How does a small protein hold on to a surface where charged groups, which favor water, lie beside nonpolar groups, which favor burial? That is the problem at this largely helical site on UPF0346 protein LA749_04775 from Lactobacillaceae, approached here with a 70-residue minibinder. Every structure and outcome below is computed, and none is measured.

Target sequence: MAYRESFYRYLMTQKDPDSNSEVAQFANNAQHDLAFPKQEQDYDKLSNYLELNAGYLPNMSIFDQAYRMYQDKMAY

Starting binder: MSEEVKQLDKLFEKTYPGDVRGWSEEKREEFLEEFYRFVKERGLLEEALKDVESFRKALRAFRKAKLEQQ

The target presents acidic Asp44, Glu51 and Asp64 among Tyr43, Met60, Tyr67 and Arg68. The binder meets this surface mostly with helix 5, which bears Arg56, Arg60, Arg63, Lys64 and Leu67, while its Tyr16, Asp19 and Gln70 add further contacts. Each design is made from the best one so far, called the reference, and is compared with it.

## Design 1

What does Leu67His do in the binder's helix 5? Predicted affinity falls. Leucine rests against target Tyr43, and its backbone hydrogen-bonds to target Arg68. The more polar histidine touches only target Asp64, and binder Arg60 also loses its hydrogen bond to target Ser47.

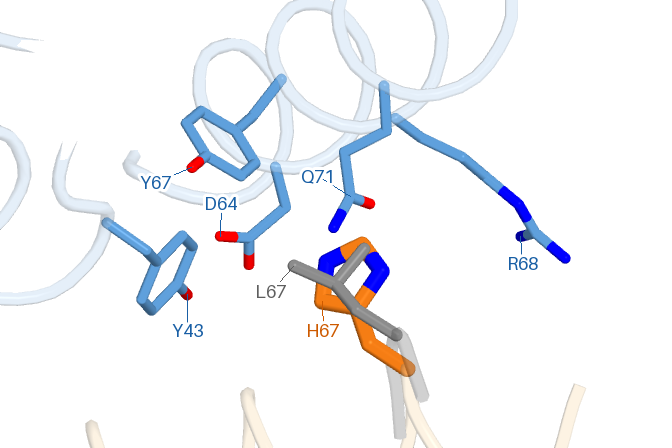
Leu67His, with the old side chain gray, the new one orange, and target Tyr43, Asp64, Tyr67, Arg68 and Gln71 blue. In every panel, a dashed line is a polar contact in that particular model; the text follows the consensus of the predictions, so the two can differ.

## Design 2

How does Leu67Ile fare? It ranks about the same, so the reference stays. Isoleucine lies against target Tyr43, Asp64 and Arg68, but the backbone hydrogen bond goes. Binder Tyr16 also parts from target Met60, and binder Arg60 loses its bond to Ser47, so gains and losses may cancel.

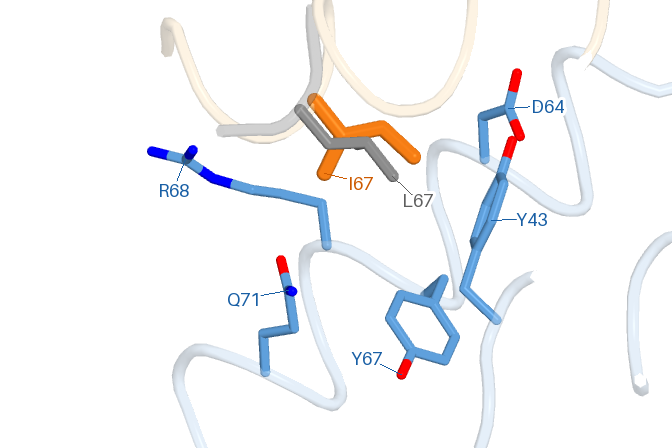
Leu67Ile among target Tyr43, Asp64 and Arg68.

## Design 3

What follows from Glu68Asp, which shortens an acid in helix 5? The design comes out ahead in the prediction and becomes the reference. Glutamate has no lasting target contact, whereas aspartate hydrogen-bonds to target Gln71, and binder Leu67 now reaches target Tyr67. These gains apparently outweigh the loss of binder Arg60's contact with target Tyr43 and hydrogen bond to Ser47, and of binder Lys64's salt bridge to target Asp44.

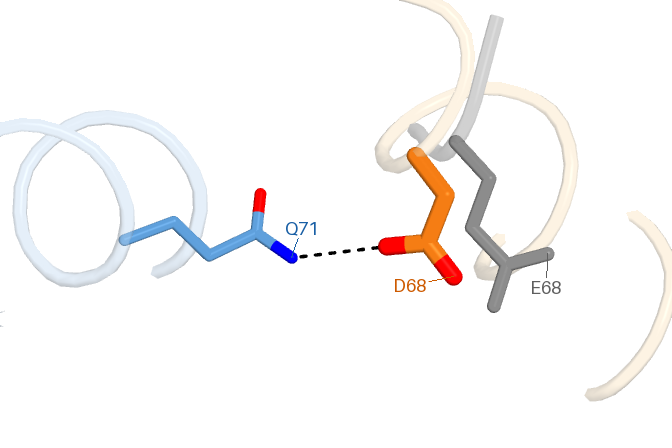
Glu68Asp beside target Gln71.

## Design 4

What if Arg60His in helix 5 accompanies Gln70Trp at the binder's tail? Predicted affinity falls sharply. Histidine touches target Asp44 and Ser47 but lacks arginine's salt bridge to Glu51. Tryptophan gains packing and a backbone hydrogen bond with target Arg68, which glutamine only grazes, while binder Leu67 loses its own bond there. The missing bridge is a plausible cause, though neither substitution is tested alone.

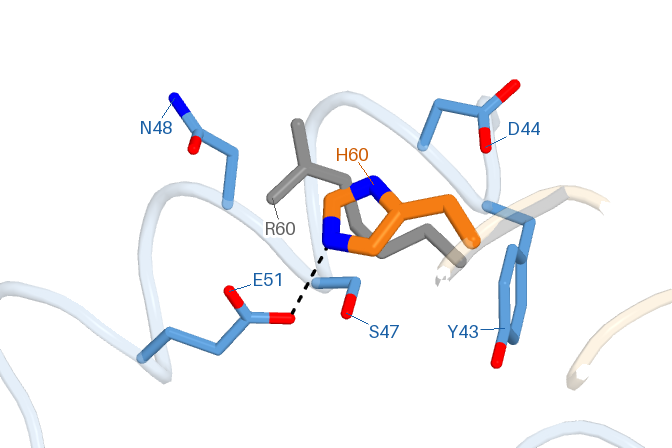
Arg60His with target Asp44, Ser47 and Glu51.

## Design 5

How do Asp19Met in helix 2 and Arg60Ser work together? They rank far worse, and the binder cannot be placed reliably. In the reference, Asp19 hydrogen-bonds to the backbone of target Met60, and Arg60 pairs with target Glu51. Methionine is a poor hydrogen-bond acceptor and serine is short and neutral, so either could be responsible.

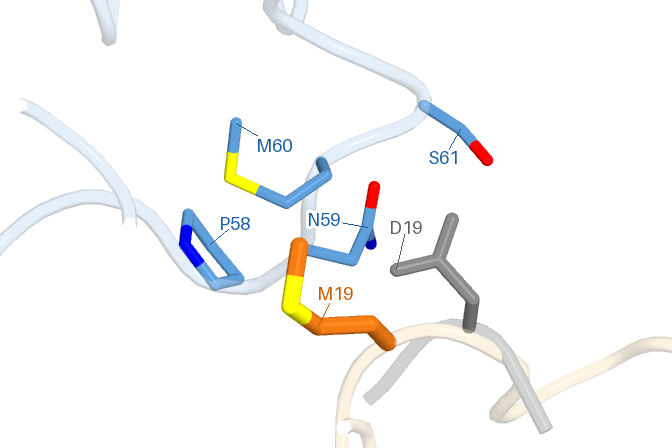
Asp19Met laid onto the reference pose, near target Asn59, Met60 and Ser61.

## Design 6

What comes of adding aromatic rings through Arg56Trp and Gln70Phe? The pair is computed to be strongly unfavorable. Tryptophan cannot replace the salt bridge from binder Arg56 to target Glu51, whereas Gln70 has only a faint contact with target Arg68 to lose. This points tentatively to position 56, but the new contacts are too uncertain to read.

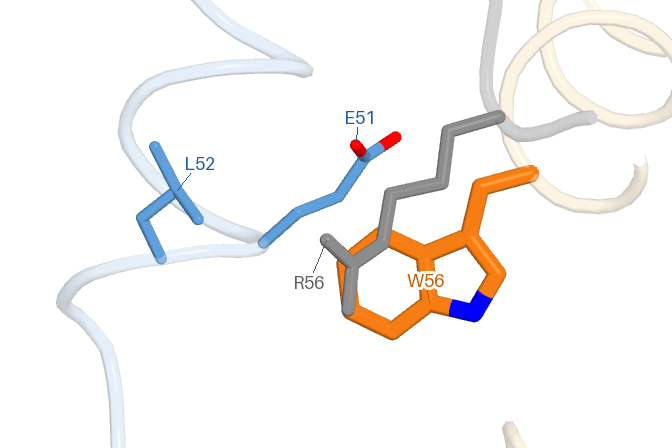
Arg56Trp with target Glu51 and Leu52.

## Design 7

Does Lys64Val in helix 5 make a difference? It puts the design far behind in the prediction. Both side chains lean on target Tyr43, so that contact explains little. Nearby, binder Leu67 loses its contact with target Tyr67 and its backbone bond to Arg68. Valine, short and less suited to helices, may disturb how this segment sits.

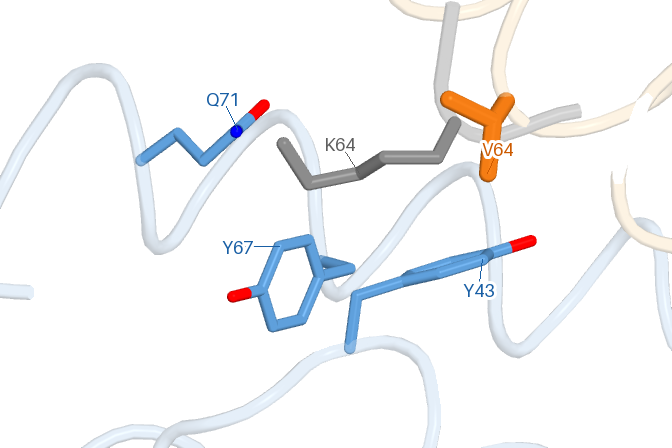
Lys64Val near target Tyr43, Tyr67 and Gln71.

## Design 8

What does Arg56Phe do by itself? Predicted affinity falls steeply. The salt bridge to target Glu51 gives way to a glancing touch from a neutral ring. Binder Leu67 also loses its contacts with target Asp64 and Tyr67 and its bond to Arg68. A restored bridge from binder Lys64 to target Asp44 evidently does not compensate.

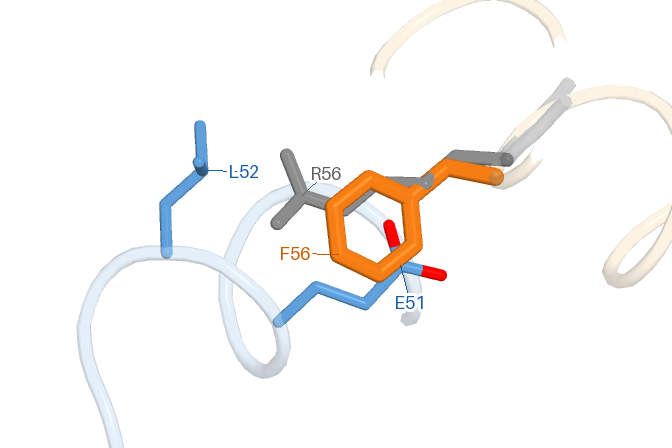
Arg56Phe beside target Glu51 and Leu52.

## Design 9

How does the site receive the extra positive charge of Leu67Arg? The design ranks far worse. Binder Leu67 nestles among target Tyr43, Asp64, Tyr67 and Arg68, while the arginine variant has no dependable placement. A long, charged side chain may fit poorly there, especially beside the target's own arginine.

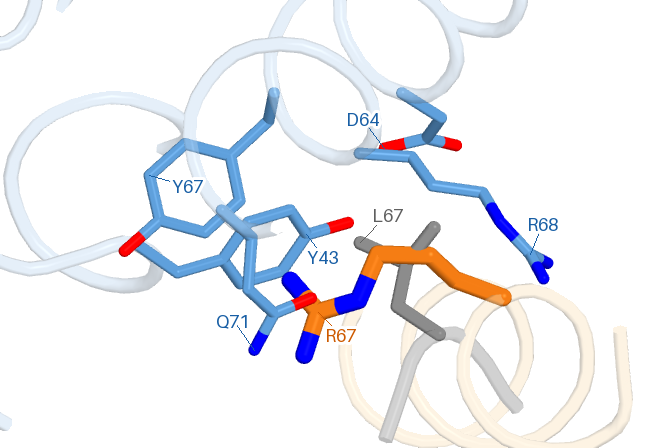
Leu67Arg with target Tyr43, Asp64, Tyr67 and Arg68.

## Design 10

What happens with Arg63Gln in helix 5? It is computed to be highly unfavorable, and no trustworthy arrangement emerges. Binder Arg63 forms salt bridges to target Glu51 and Asp64, hydrogen-bonds to Tyr43 and Ser47, and lies against Met60. Glutamine is polar but probably lacks the reach and charge to sustain that network.

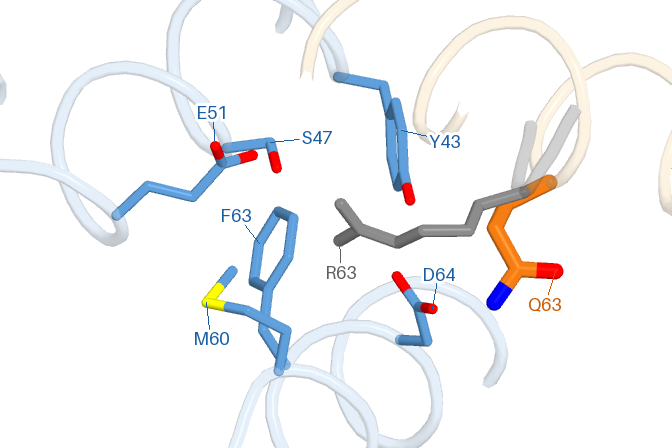
Arg63Gln laid onto the reference pose, among target Tyr43, Ser47, Glu51 and Asp64.

## Design 11

Where does the added bulk of Leu67Trp lead? Predicted affinity falls a long way. Tryptophan touches only target Arg68, giving up leucine's contacts with Tyr43, Asp64 and Tyr67, which suggests that the ring is too large to settle in. Binder Arg60 and Lys64 regain their bonds to target Ser47 and Asp44, respectively, without rescuing the design.

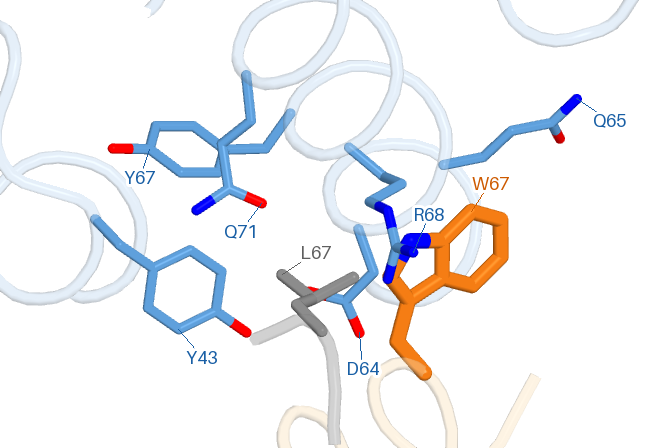
Leu67Trp near target Tyr43, Asp64, Tyr67 and Arg68.

## Design 12

What about neighboring amides, Leu67Gln and Asp68Asn? They come out far behind in the prediction, with the binder's position unresolved. Glutamine puts a polar group where leucine meets the target's tyrosines, and asparagine removes the charge from the partner of target Gln71. The two effects cannot be separated.

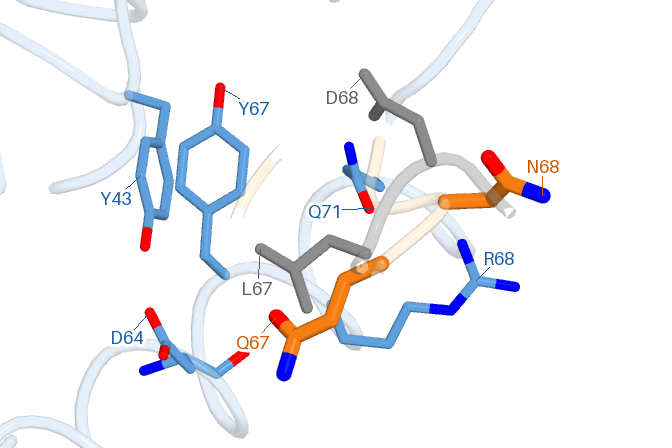
Leu67Gln and Asp68Asn laid onto the reference pose, near target Tyr43, Tyr67 and Gln71.

## Design 13

How do Arg56Tyr and Arg60Tyr fare together? They rank far worse. Both binder arginines form salt bridges to target Glu51, and tyrosine offers a hydroxyl but no positive charge. Lost charge pairing is a likely reason, although the model yields no reliable complex to inspect.

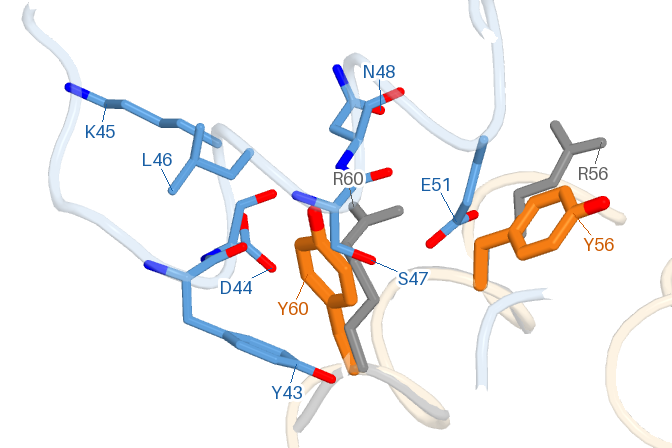
Arg56Tyr and Arg60Tyr laid onto the reference pose, near target Asp44, Ser47, Asn48 and Glu51.

## Design 14

What does Arg56Met do, with its flexible, neutral side chain? Predicted affinity falls, though less than with phenylalanine. Methionine stays against target Glu51 but cannot form arginine's salt bridge, suggesting that packing only partly replaces charge here.

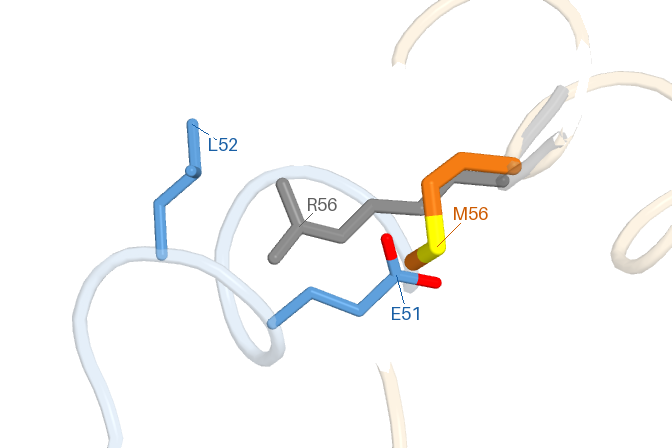
Arg56Met beside target Glu51 and Leu52.

## Design 15

How does Leu67Ile behave now that the binder carries Asp68? Predicted affinity rises, and this design becomes the reference. Isoleucine keeps leucine's contacts with target Tyr43, Asp64, Tyr67 and Arg68 but lacks the backbone hydrogen bond, so the contacts do not explain the gain. Since the same substitution makes little difference in design 2, its value appears to depend on its neighbor.

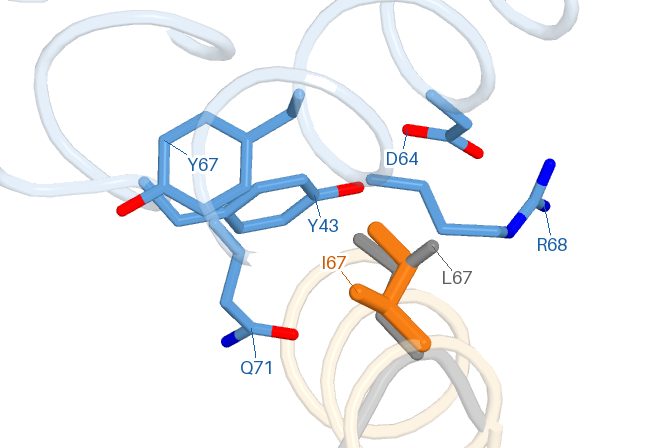
Leu67Ile among target Tyr43, Asp64, Tyr67 and Arg68.

## Design 16

What results from Gly22Ala in helix 2 with Val52Pro in helix 5? The pair is computed to be favorable, and both enter the reference. Alanine just brushes target Asn59, where glycine has no stable contact, and neither residue at binder position 52 engages the target. Such sparse contacts explain little. Either substitution might help by restricting backbone motion.

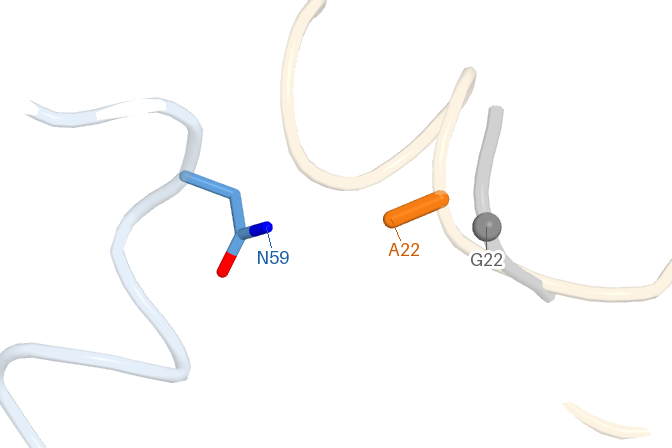
Gly22Ala beside target Asn59.

## Design 17

What if Tyr16Ile, in a binder loop, is combined with Arg60Asp? The design ranks far worse and has no credible bound arrangement. In the reference, Tyr16 hydrogen-bonds to target Glu51 and rests on Met60, while Arg60 bridges target Asp44 and Glu51. Isoleucine lacks the hydroxyl, and aspartate would face like charges, so both may contribute.

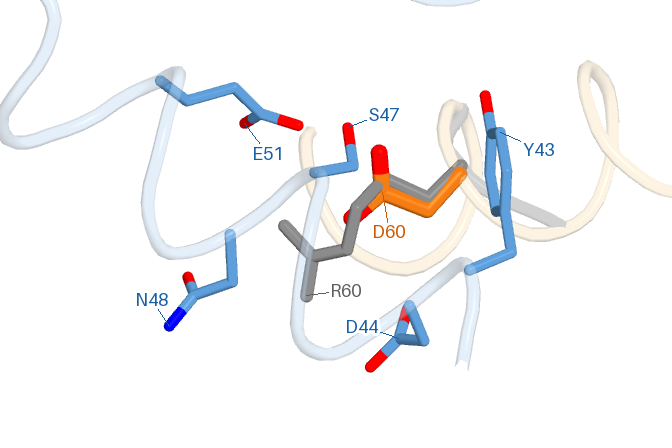
Arg60Asp laid onto the reference pose, near target Asp44, Ser47, Asn48 and Glu51.

## Design 18

What is the effect of Gln7Arg in helix 1? Predicted affinity is essentially unchanged, and the reference is kept. Neither side chain holds a contact with the target, so the added charge presumably finds no partner there.

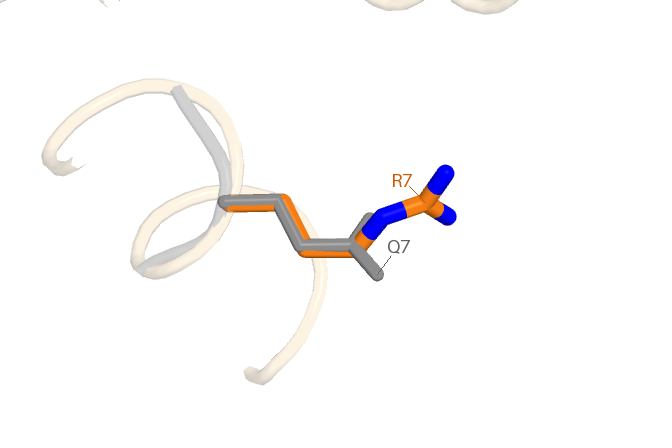
Gln7Arg, with no target residue near enough to draw.

## The resulting binder

The best design overall is design 16, which carries Gly22Ala, Val52Pro, Leu67Ile and Glu68Asp. It ranks far better than the start, and its interface is predicted with confidence.

Final binder: MSEEVKQLDKLFEKTYPGDVRAWSEEKREEFLEEFYRFVKERGLLEEALKDPESFRKALRAFRKAKIDQQ

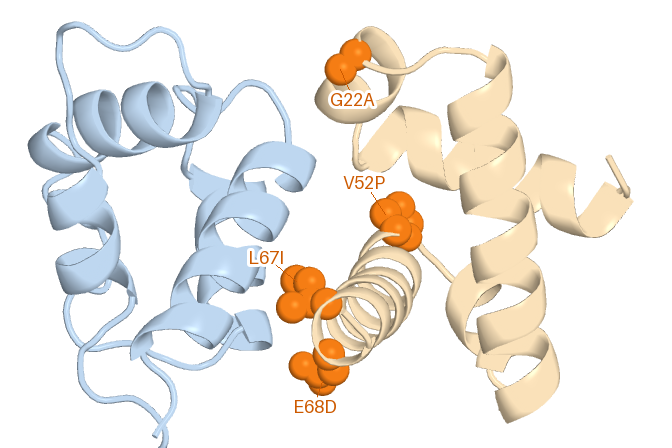
The final complex, with the target pale blue, the binder pale orange and the side chains that differ from the start as orange spheres.

## What this target wants

The predictions favor arginines at binder positions 56, 60 and 63, all converging on target Glu51, with Arg60 also reaching target Asp44 and Arg63 reaching target Asp64. Single substitutions support this at 56 and 63, whereas Arg60 is only changed alongside other residues. Placement seems to matter more than net charge, since an extra arginine helps at neither 7 nor 67.

Further along the binder's helix 5, the predictions prefer lysine to valine at 64, a medium-sized aliphatic side chain at 67 against target Tyr43, Asp64 and Arg68, and aspartate at 68 facing target Gln71. With that aspartate present, isoleucine outranks leucine at 67. Binder Tyr16 and Asp19 supply hydrogen bonds around target Glu51, Met60 and Ser61, though neither is tested alone, and binder Ala22 and Pro52 are supported only as a pair.

For higher predicted affinity, avoid neutral or acidic replacements for the interface arginines, valine at binder position 64, and polar, charged or bulky aromatic side chains at binder position 67.